Researcher: The surface this nanobody covers on HypA, a bacterial hydrogenase maturation factor, is made of loops and short stretches of strand, with exposed hydrophobic side chains among charged ones.

The target sequence is MHETALMTNLLAIVERAARDGGGGAVRVVHARIGEFAGVNVEALRFAFEALSPGTAAAGGRLECEIVPLRLRCRSCGADGPSSEFVLACGACGSTDMEIVGGREMEVDYILTDDEPPESGAGR

The starting nanobody is EVQLVESGGGVVQPGGSLRLSCAASGSISDIQLMAWYRQAPGKQRELVALIKLSGYIKSADSVKGRFTISRVNAKDTVYLQMNSLRPEDTALYYCYMLDVVGTDLYQYWGQGTLVTVSS

Predicted structure:
């Protein structure tokens, strides 16, 4: 599964970040996932549950932020999100567009047990 | 150089079913989005359904529960299963694919396959 290989790589990043931060258990992994990264978020969550045991992230959770597609028109320079159906510049109608955001696949932060434990329903 | 080849259109009675398919040929990097559009006589082209490489699916309200889009990435192929067909589904159905190479976007359209629903 594509998402399984991705999660292996993400967990390696998480393990390094946890070691550098004092080796505490990871409670939260926060990832930024581009709309056009080609990643099924639910499959990625399943991969996290399957692969995180035996790592610093065991018992933690994966939080995913979906980063919208961002385009720039090469004909007129206009920026902005485009329709997910047919991509054309809203200013000039050109279809000559480039991606300038929305392909992310990254861990932007983790939270570890070196912080006070989060109480269940009270948080 | 990329060509989309549609098939599966035809004539069917109301309540019937058809399965459309569309395969891409040529040099393809990363097909992020596959879709079906349709255009009925005297009407504008409209989205029927789309499916992203991520697995995200969106369908027009008029076809929800009756049409199912799917894709097979190893074959660069998209399908539209059309059930419970109605006369208002009569249209020319177009395949659409959005290919991504680095930051470049390439949009491809098929020539269309005709679906006619009549008694």
């Amino acid at each position: 599964m594509h998402e399984t290989a991705l999660m292996t790589n993400l967990l390696a990043i998480v393990e390094r970040a946890a070691r550098d931060g004092g080796g505490g258990a990871v409670r939260v992994v926060h990832a930024r996932i581009g709309e056009f990264a080609g990643v099924n978020v639910e499959a990625l969550r399943f991969a996290f549950e399957a692969l995180s045991p035996g790592t610093a992230a065991a018992g933690g959770r994966l939080e995913c932020e979906i980063v919208p597609l961002r385009l720039r028109c090469r004909s007129c320079g206009a920026d902005g999100p485009s329709s997910e159906f047919v991509l054309a510049c809203g200013a000039c109608g050109s279809t000559d567009m480039e991606i300038v955001g929305g392909r992310e696949m990254e861990v932007d932060y983790i939270l570890t047990d070196d912080e006070p434990p989060e109480s269940g329903a009270g948080r | 150089e990329v060509q989309l080849v549609e098939s599966g259109g035809g004539v069917v009675q109301p309540g019937g079913s058809l399965r459309l398919s569309c395969a891409a040929s040529g040099s393809i990097s990363d097909i992020q989005l596959m879709a079906w559009y349709r255009q009925a006589p005297g009407k504008q082209r409209e989205l029927v359904a789309l499916i992203k490489l991520s697995g995200y699916i969106k369908s027009a309200d008029s076809v929800k529960g009756r049409f199912t889009i799917s894709r097979v990435n190893a074959k660069d192929t998209v399908y539209l299963q059309m059930n419970s067909l109605r006369p208002e589904d009569t249209a020319l159905y177009y395949c659409y694919m959005l290919d991504v190479v680095g930051t470049d976007l390439y949009q491809y359209w098929g020539q269309g396959t005709l679906v006619t629903v009549s008694s």

Modeller: The structures and binding effects I describe all come from computation, not measurement. Nanobody numbering runs sequentially along the chain, and each step is compared with the current lead, initially the starting design.

Researcher: The binder's S54, in CDR2, lies against target G38 and V39 and makes a backbone hydrogen bond to N40. Is S54P worth synthesizing for tighter binding?

Modeller: No, it is predicted to bind far worse. No reliable bound arrangement emerges. Proline lacks an amide hydrogen and restricts the backbone, which may disrupt the bond to N40.

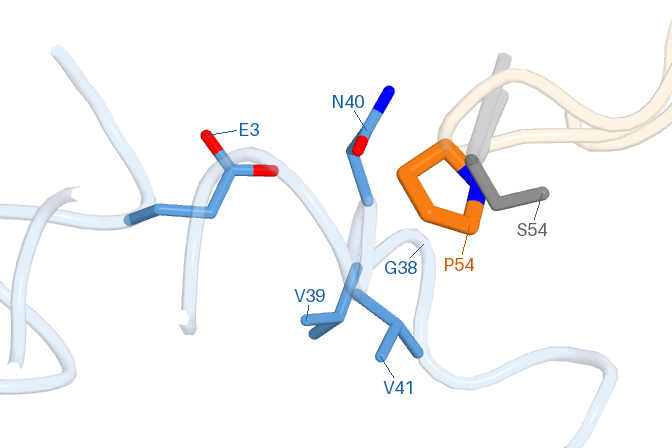
S54P overlaid on the earlier pose near target G38, V39 and N40, with old side chains gray, new ones orange and target residues blue. Dashes in these pictures mark polar contacts in a single prediction; the text counts only contacts that most of the models share.

Researcher: In CDR3, the binder's L105 rests on target L71, M97 and I99, while Q107 touches L87 and hydrogen-bonds to its backbone. How is binding affected by L105T with Q107H?

Modeller: Very negatively, in the prediction. The complex has no convincing geometry. Threonine probably covers that hydrophobic patch poorly, though histidine could share the blame.

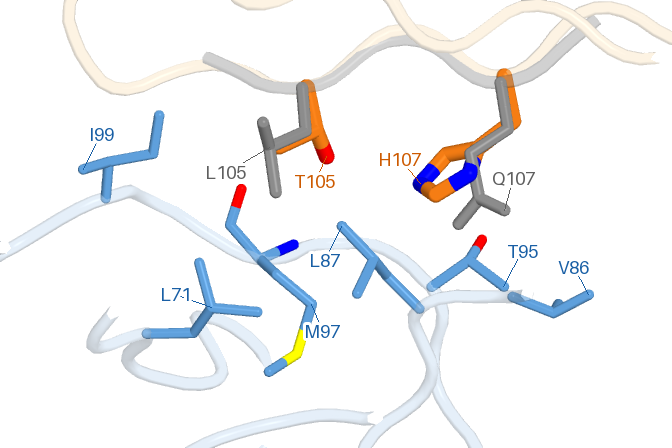
L105T and Q107H overlaid on the earlier pose near target L71, L87, M97 and I99.

Researcher: The binder's L33 in CDR1 grazes target E84, G55 has no lasting contact, and G102 makes a backbone hydrogen bond to target R103. Would you expect L33T, G55L and G102E to help engagement?

Modeller: No, they should hinder it greatly. The binder's placement becomes uncertain. Losing glycines may strain the loops, but no edit is isolated.

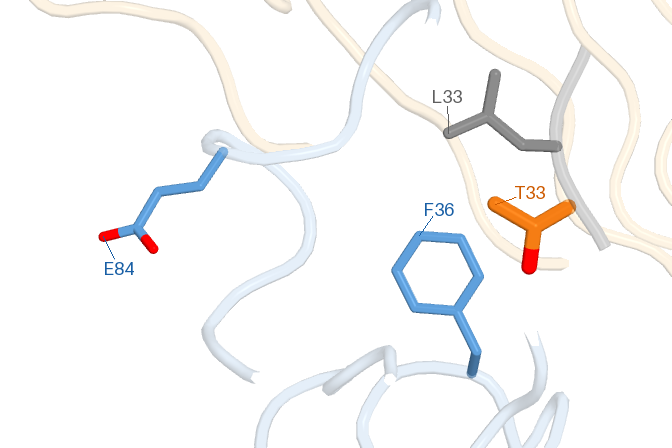
L33T beside target F36 and E84.

Researcher: The binder's D104 forms a salt bridge with target R74. I need something at least as good as the current lead. Does D104L clear that bar?

Modeller: Yes, it is predicted to roughly match it, though the lead stays unchanged. Leucine lies against R74, so nonpolar contact may compensate for the lost charge pair.

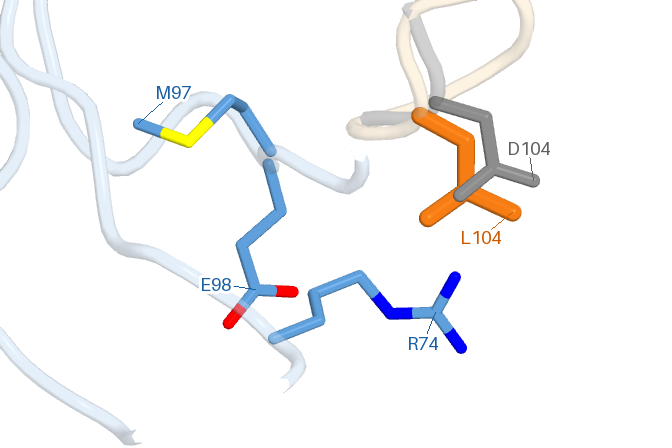
D104L near target R74, M97 and E98.

Researcher: The binder's K52 pairs with target E35 and E84 and touches F36, S54 meets the G38 to N40 loop, and V100 touches I99. Are K52S, S54G and V100L likely to make it stickier?

Modeller: No, likely much less sticky. There is no trustworthy pose to inspect. Shorter CDR2 side chains may give up too much contact, or the leucine may crowd CDR3.

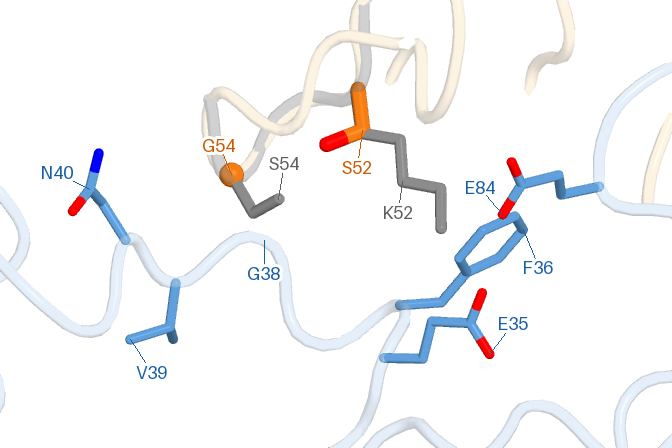
K52S and S54G overlaid on the earlier pose near target E35, F36, N40 and E84.

Researcher: The binder's L98, in CDR3, sits against target F36. Is L98V worth making?

Modeller: Yes, it is predicted to bind better and becomes the current lead. Valine contacts target L87 instead. Its smaller size may let the surrounding surfaces settle together.

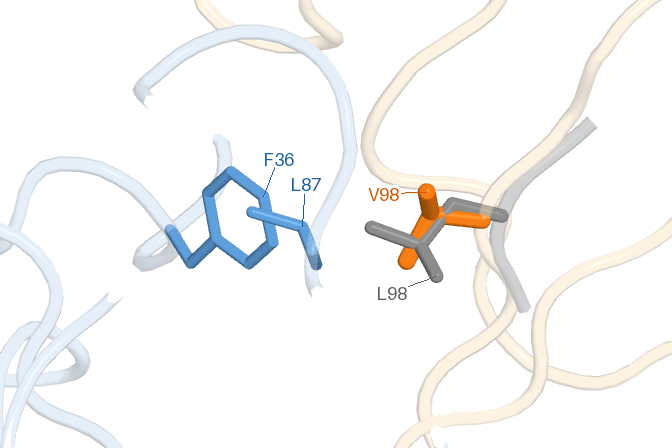
L98V with target F36 and L87.

Researcher: The binder's L53 lies on target G38, and Y96 brushes F85, V86 and L87. What do L53Y and Y96E do to binding?

Modeller: Predicted binding falls sharply, and no dependable pose remains. Tyrosine may be too large against G38, or glutamate unwelcome beside hydrophobic residues.

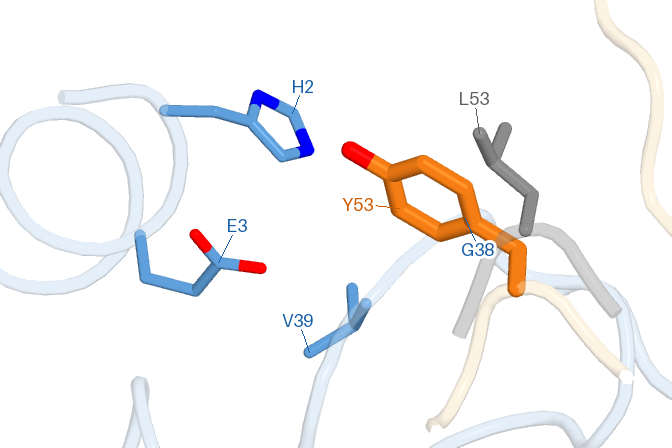
L53Y near target H2, E3, G38 and V39.

Researcher: The binder's S54 bonds to target N40, and V98 touches L87. Should S54W with V98I help engagement?

Modeller: No, I expect them to hinder it. Tryptophan reaches target E35, V41 and I66, and isoleucine touches F36 and L87. However, the N40 bond disappears, as does the one from binder Q32 to F36's backbone. The added bulk may displace both.

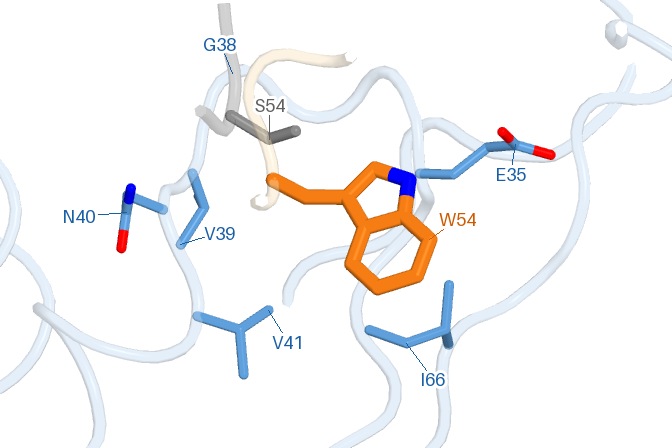
S54W among target E35, N40, V41 and I66.

Researcher: The binder's K52 now touches target F36 and pairs with E35, while D104 pairs with R74. Does K52L with D104T at least match the current lead?

Modeller: Yes, it is predicted to surpass it, and both edits carry forward. L52 contacts target F36 and F85, and T104 hydrogen-bonds to R74. Binder Y56 gains contact with F85 as Y37 loses it. Covering the aromatic rings plausibly outweighs the lost salt bridges, though neither edit is isolated.

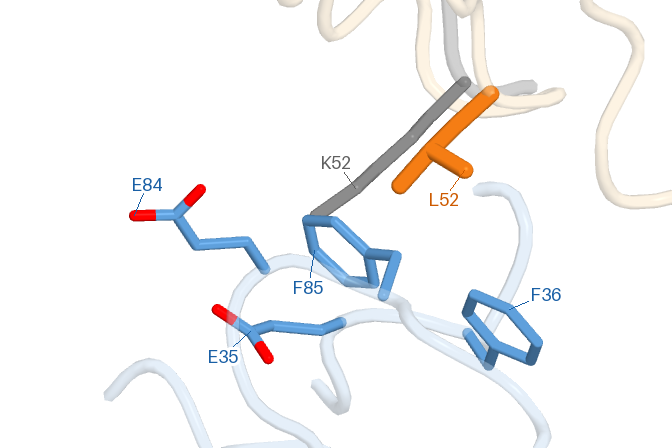
K52L near target E35, F36, E84 and F85.

Researcher: The binder's Y106, in CDR3, makes no persistent target contact. Is Y106F likely to be stickier?

Modeller: No, likely about the same, so the lead stands. Phenylalanine also stays off the target, suggesting the hydroxyl contributes little.

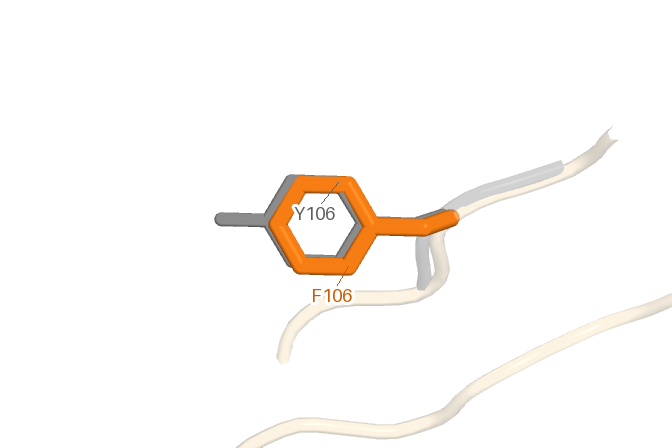
Y106F, with no target residue near enough to draw.

Researcher: The binder's L33 skims target F36 and F85, and L52 rests on both. Is L33I with L52E worth synthesizing?

Modeller: No, it probably binds far worse. I33 contacts F36, but E52 puts negative charge near target E35, and binder Y56 leaves F85. Repulsion and lost hydrophobic cover are plausible causes.

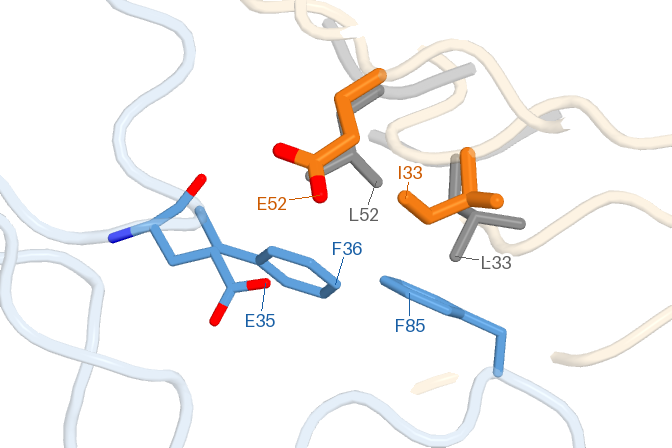
L52E and L33I near target E35, F36 and F85.

Researcher: The binder's L52 spans those rings, and G102's backbone bonds to target R103. How do L52M and G102N affect binding?

Modeller: The predicted effect is strongly negative. N102 preserves the backbone bond, while M52 keeps F36 but loses F85. Leucine's branched shape may fit better, though binder L33 picks up F85 and the contacts hardly explain so large a drop.

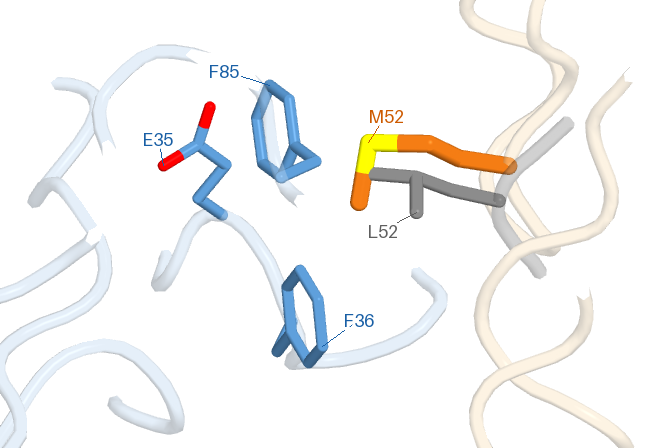
L52M beside target E35, F36 and F85.

Researcher: Binder Y56 sits on target F85, which L52 also touches along with F36. Would L52Y with Y56R help engagement?

Modeller: No, they should hinder it severely. Y52 touches F36 and hydrogen-bonds to target E35, and R56 forms a salt bridge with E35. Both positions abandon F85, which the polar gains apparently cannot offset.

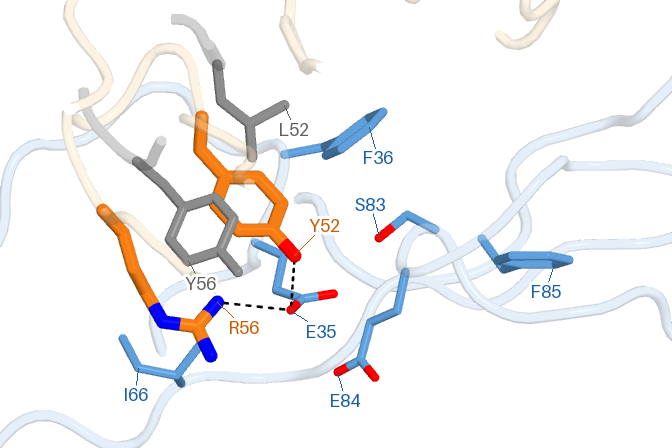
L52Y and Y56R near target E35, F36 and F85.

Researcher: The binder's I28 in CDR1 has no stable contact, G102 bonds to target R103, and T103 pairs backbone to backbone with target I99. Do I28L, G102K and T103I clear the bar?

Modeller: Yes, the variant is predicted to beat the current lead and replaces it. I103 keeps the backbone pairing and adds contact with target E98, K102 only grazes R103, and L28 stays off the target. Binder L33 gains F85, while L105 trades M97 for F36. Better aromatic coverage may contribute, but I cannot credit any one edit.

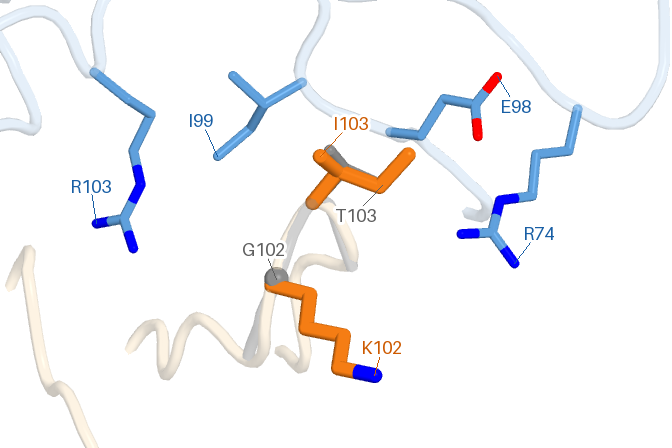
T103I and G102K near target E98, I99 and R103.

Researcher: The binder's S54 touches target G38 and bonds to N40. Is S54T likely to be stickier?

Modeller: No, likely far less sticky. Threonine retains G38 but loses the N40 bond, and binder L52 loses F36. Even an extra methyl group seems to disturb this loop's fit.

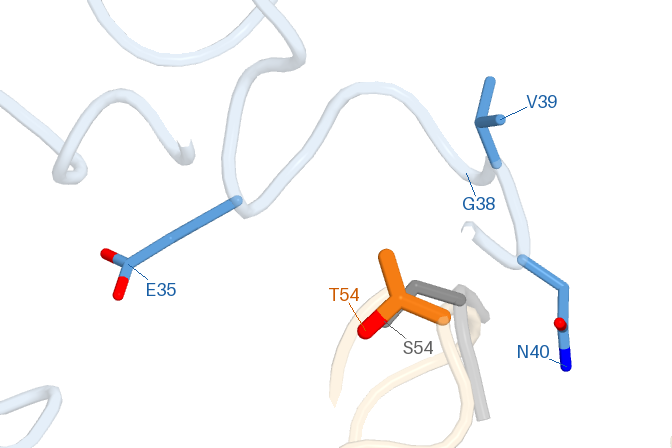
S54T near target G38, V39 and N40.

Researcher: The binder's S29 makes no regular contact, K102 skims target R103, and I103 touches E98 and bonds to I99. Are S29F, K102G and I103T worth making together?

Modeller: Probably not, as predicted binding looks about unchanged, and the lead is kept. F29 stays off the target, G102 grazes R103, and T103 touches I99 with the backbone pairing intact. This suggests K102 and I103 are dispensable, unless F29 compensates indirectly.

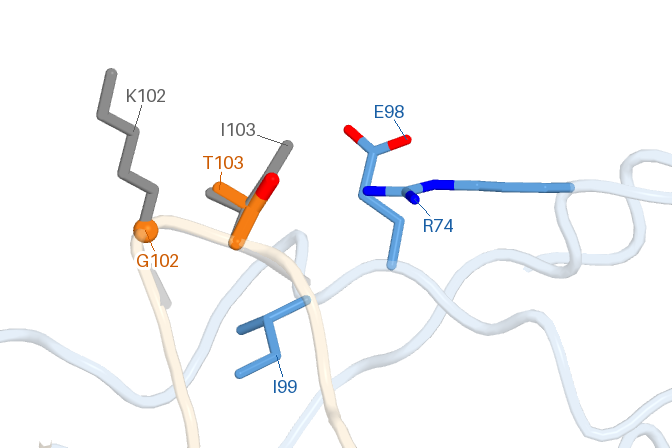
I103T and K102G near target R74, E98 and I99.

Researcher: The binder's V98 contacts target L87. How is binding affected by V98L?

Modeller: Negatively, by prediction, so valine stays. Leucine touches target F36, F85 and L87, but binder L52 and Y56 lose F85, and S54 loses G38. The larger side chain seems to gain contacts at CDR2's expense.

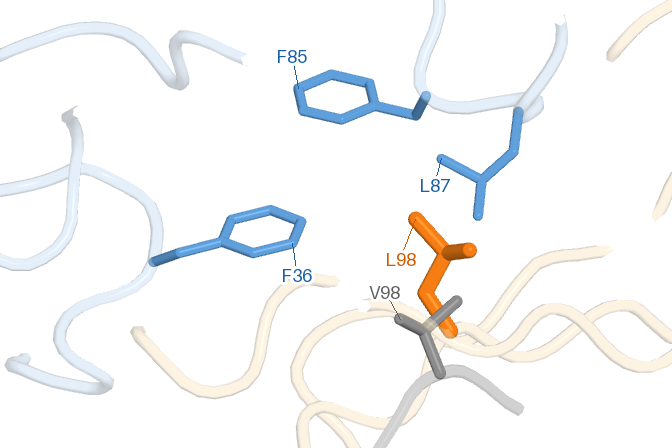
V98L among target F36, F85 and L87.

Researcher: Which design comes out best overall?

Modeller: The one carrying I28L, K52L, L98V, G102K, T103I and D104T. It has a confidently modelled interface and is predicted to bind far better than the start.

Its sequence is EVQLVESGGGVVQPGGSLRLSCAASGSLSDIQLMAWYRQAPGKQRELVALILLSGYIKSADSVKGRFTISRVNAKDTVYLQMNSLRPEDTALYYCYMVDVVKITLYQYWGQGTLVTVSS

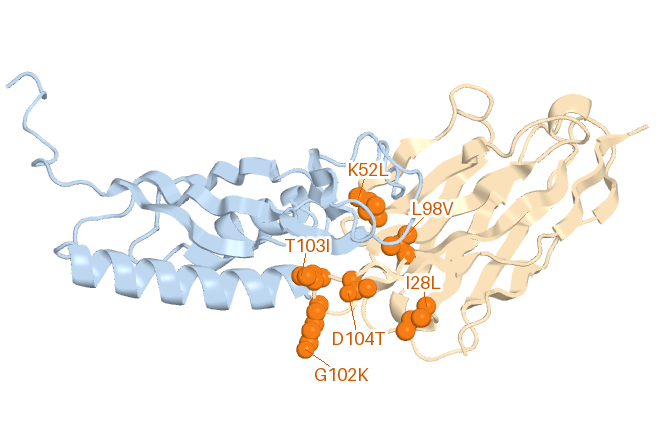
The final complex, with the target pale blue, the binder pale orange and changed side chains as orange spheres.

Researcher: What does this target want from a binder?

Modeller: The predictions favor hydrophobic cover over target F36 and F85, supplied by binder L33, L52 and Y56. They favor a compact valine at binder position 98 against target L87, and retaining L105 against L71 and I99. Serine suits binder position 54, where every tested replacement belongs to a variant with poorer predicted binding.

Polar anchors surround that core. Binder D30 and K58 pair with target R103 and E84, while Q32, position 103 and Q107 hydrogen-bond to the target backbone. Binder position 104 accepts varied chemistry beside target R74.

The predictions argue against extra bulk at binder positions 54 and 98, negative charge near target E35, and giving up F85 coverage for new polar bonds.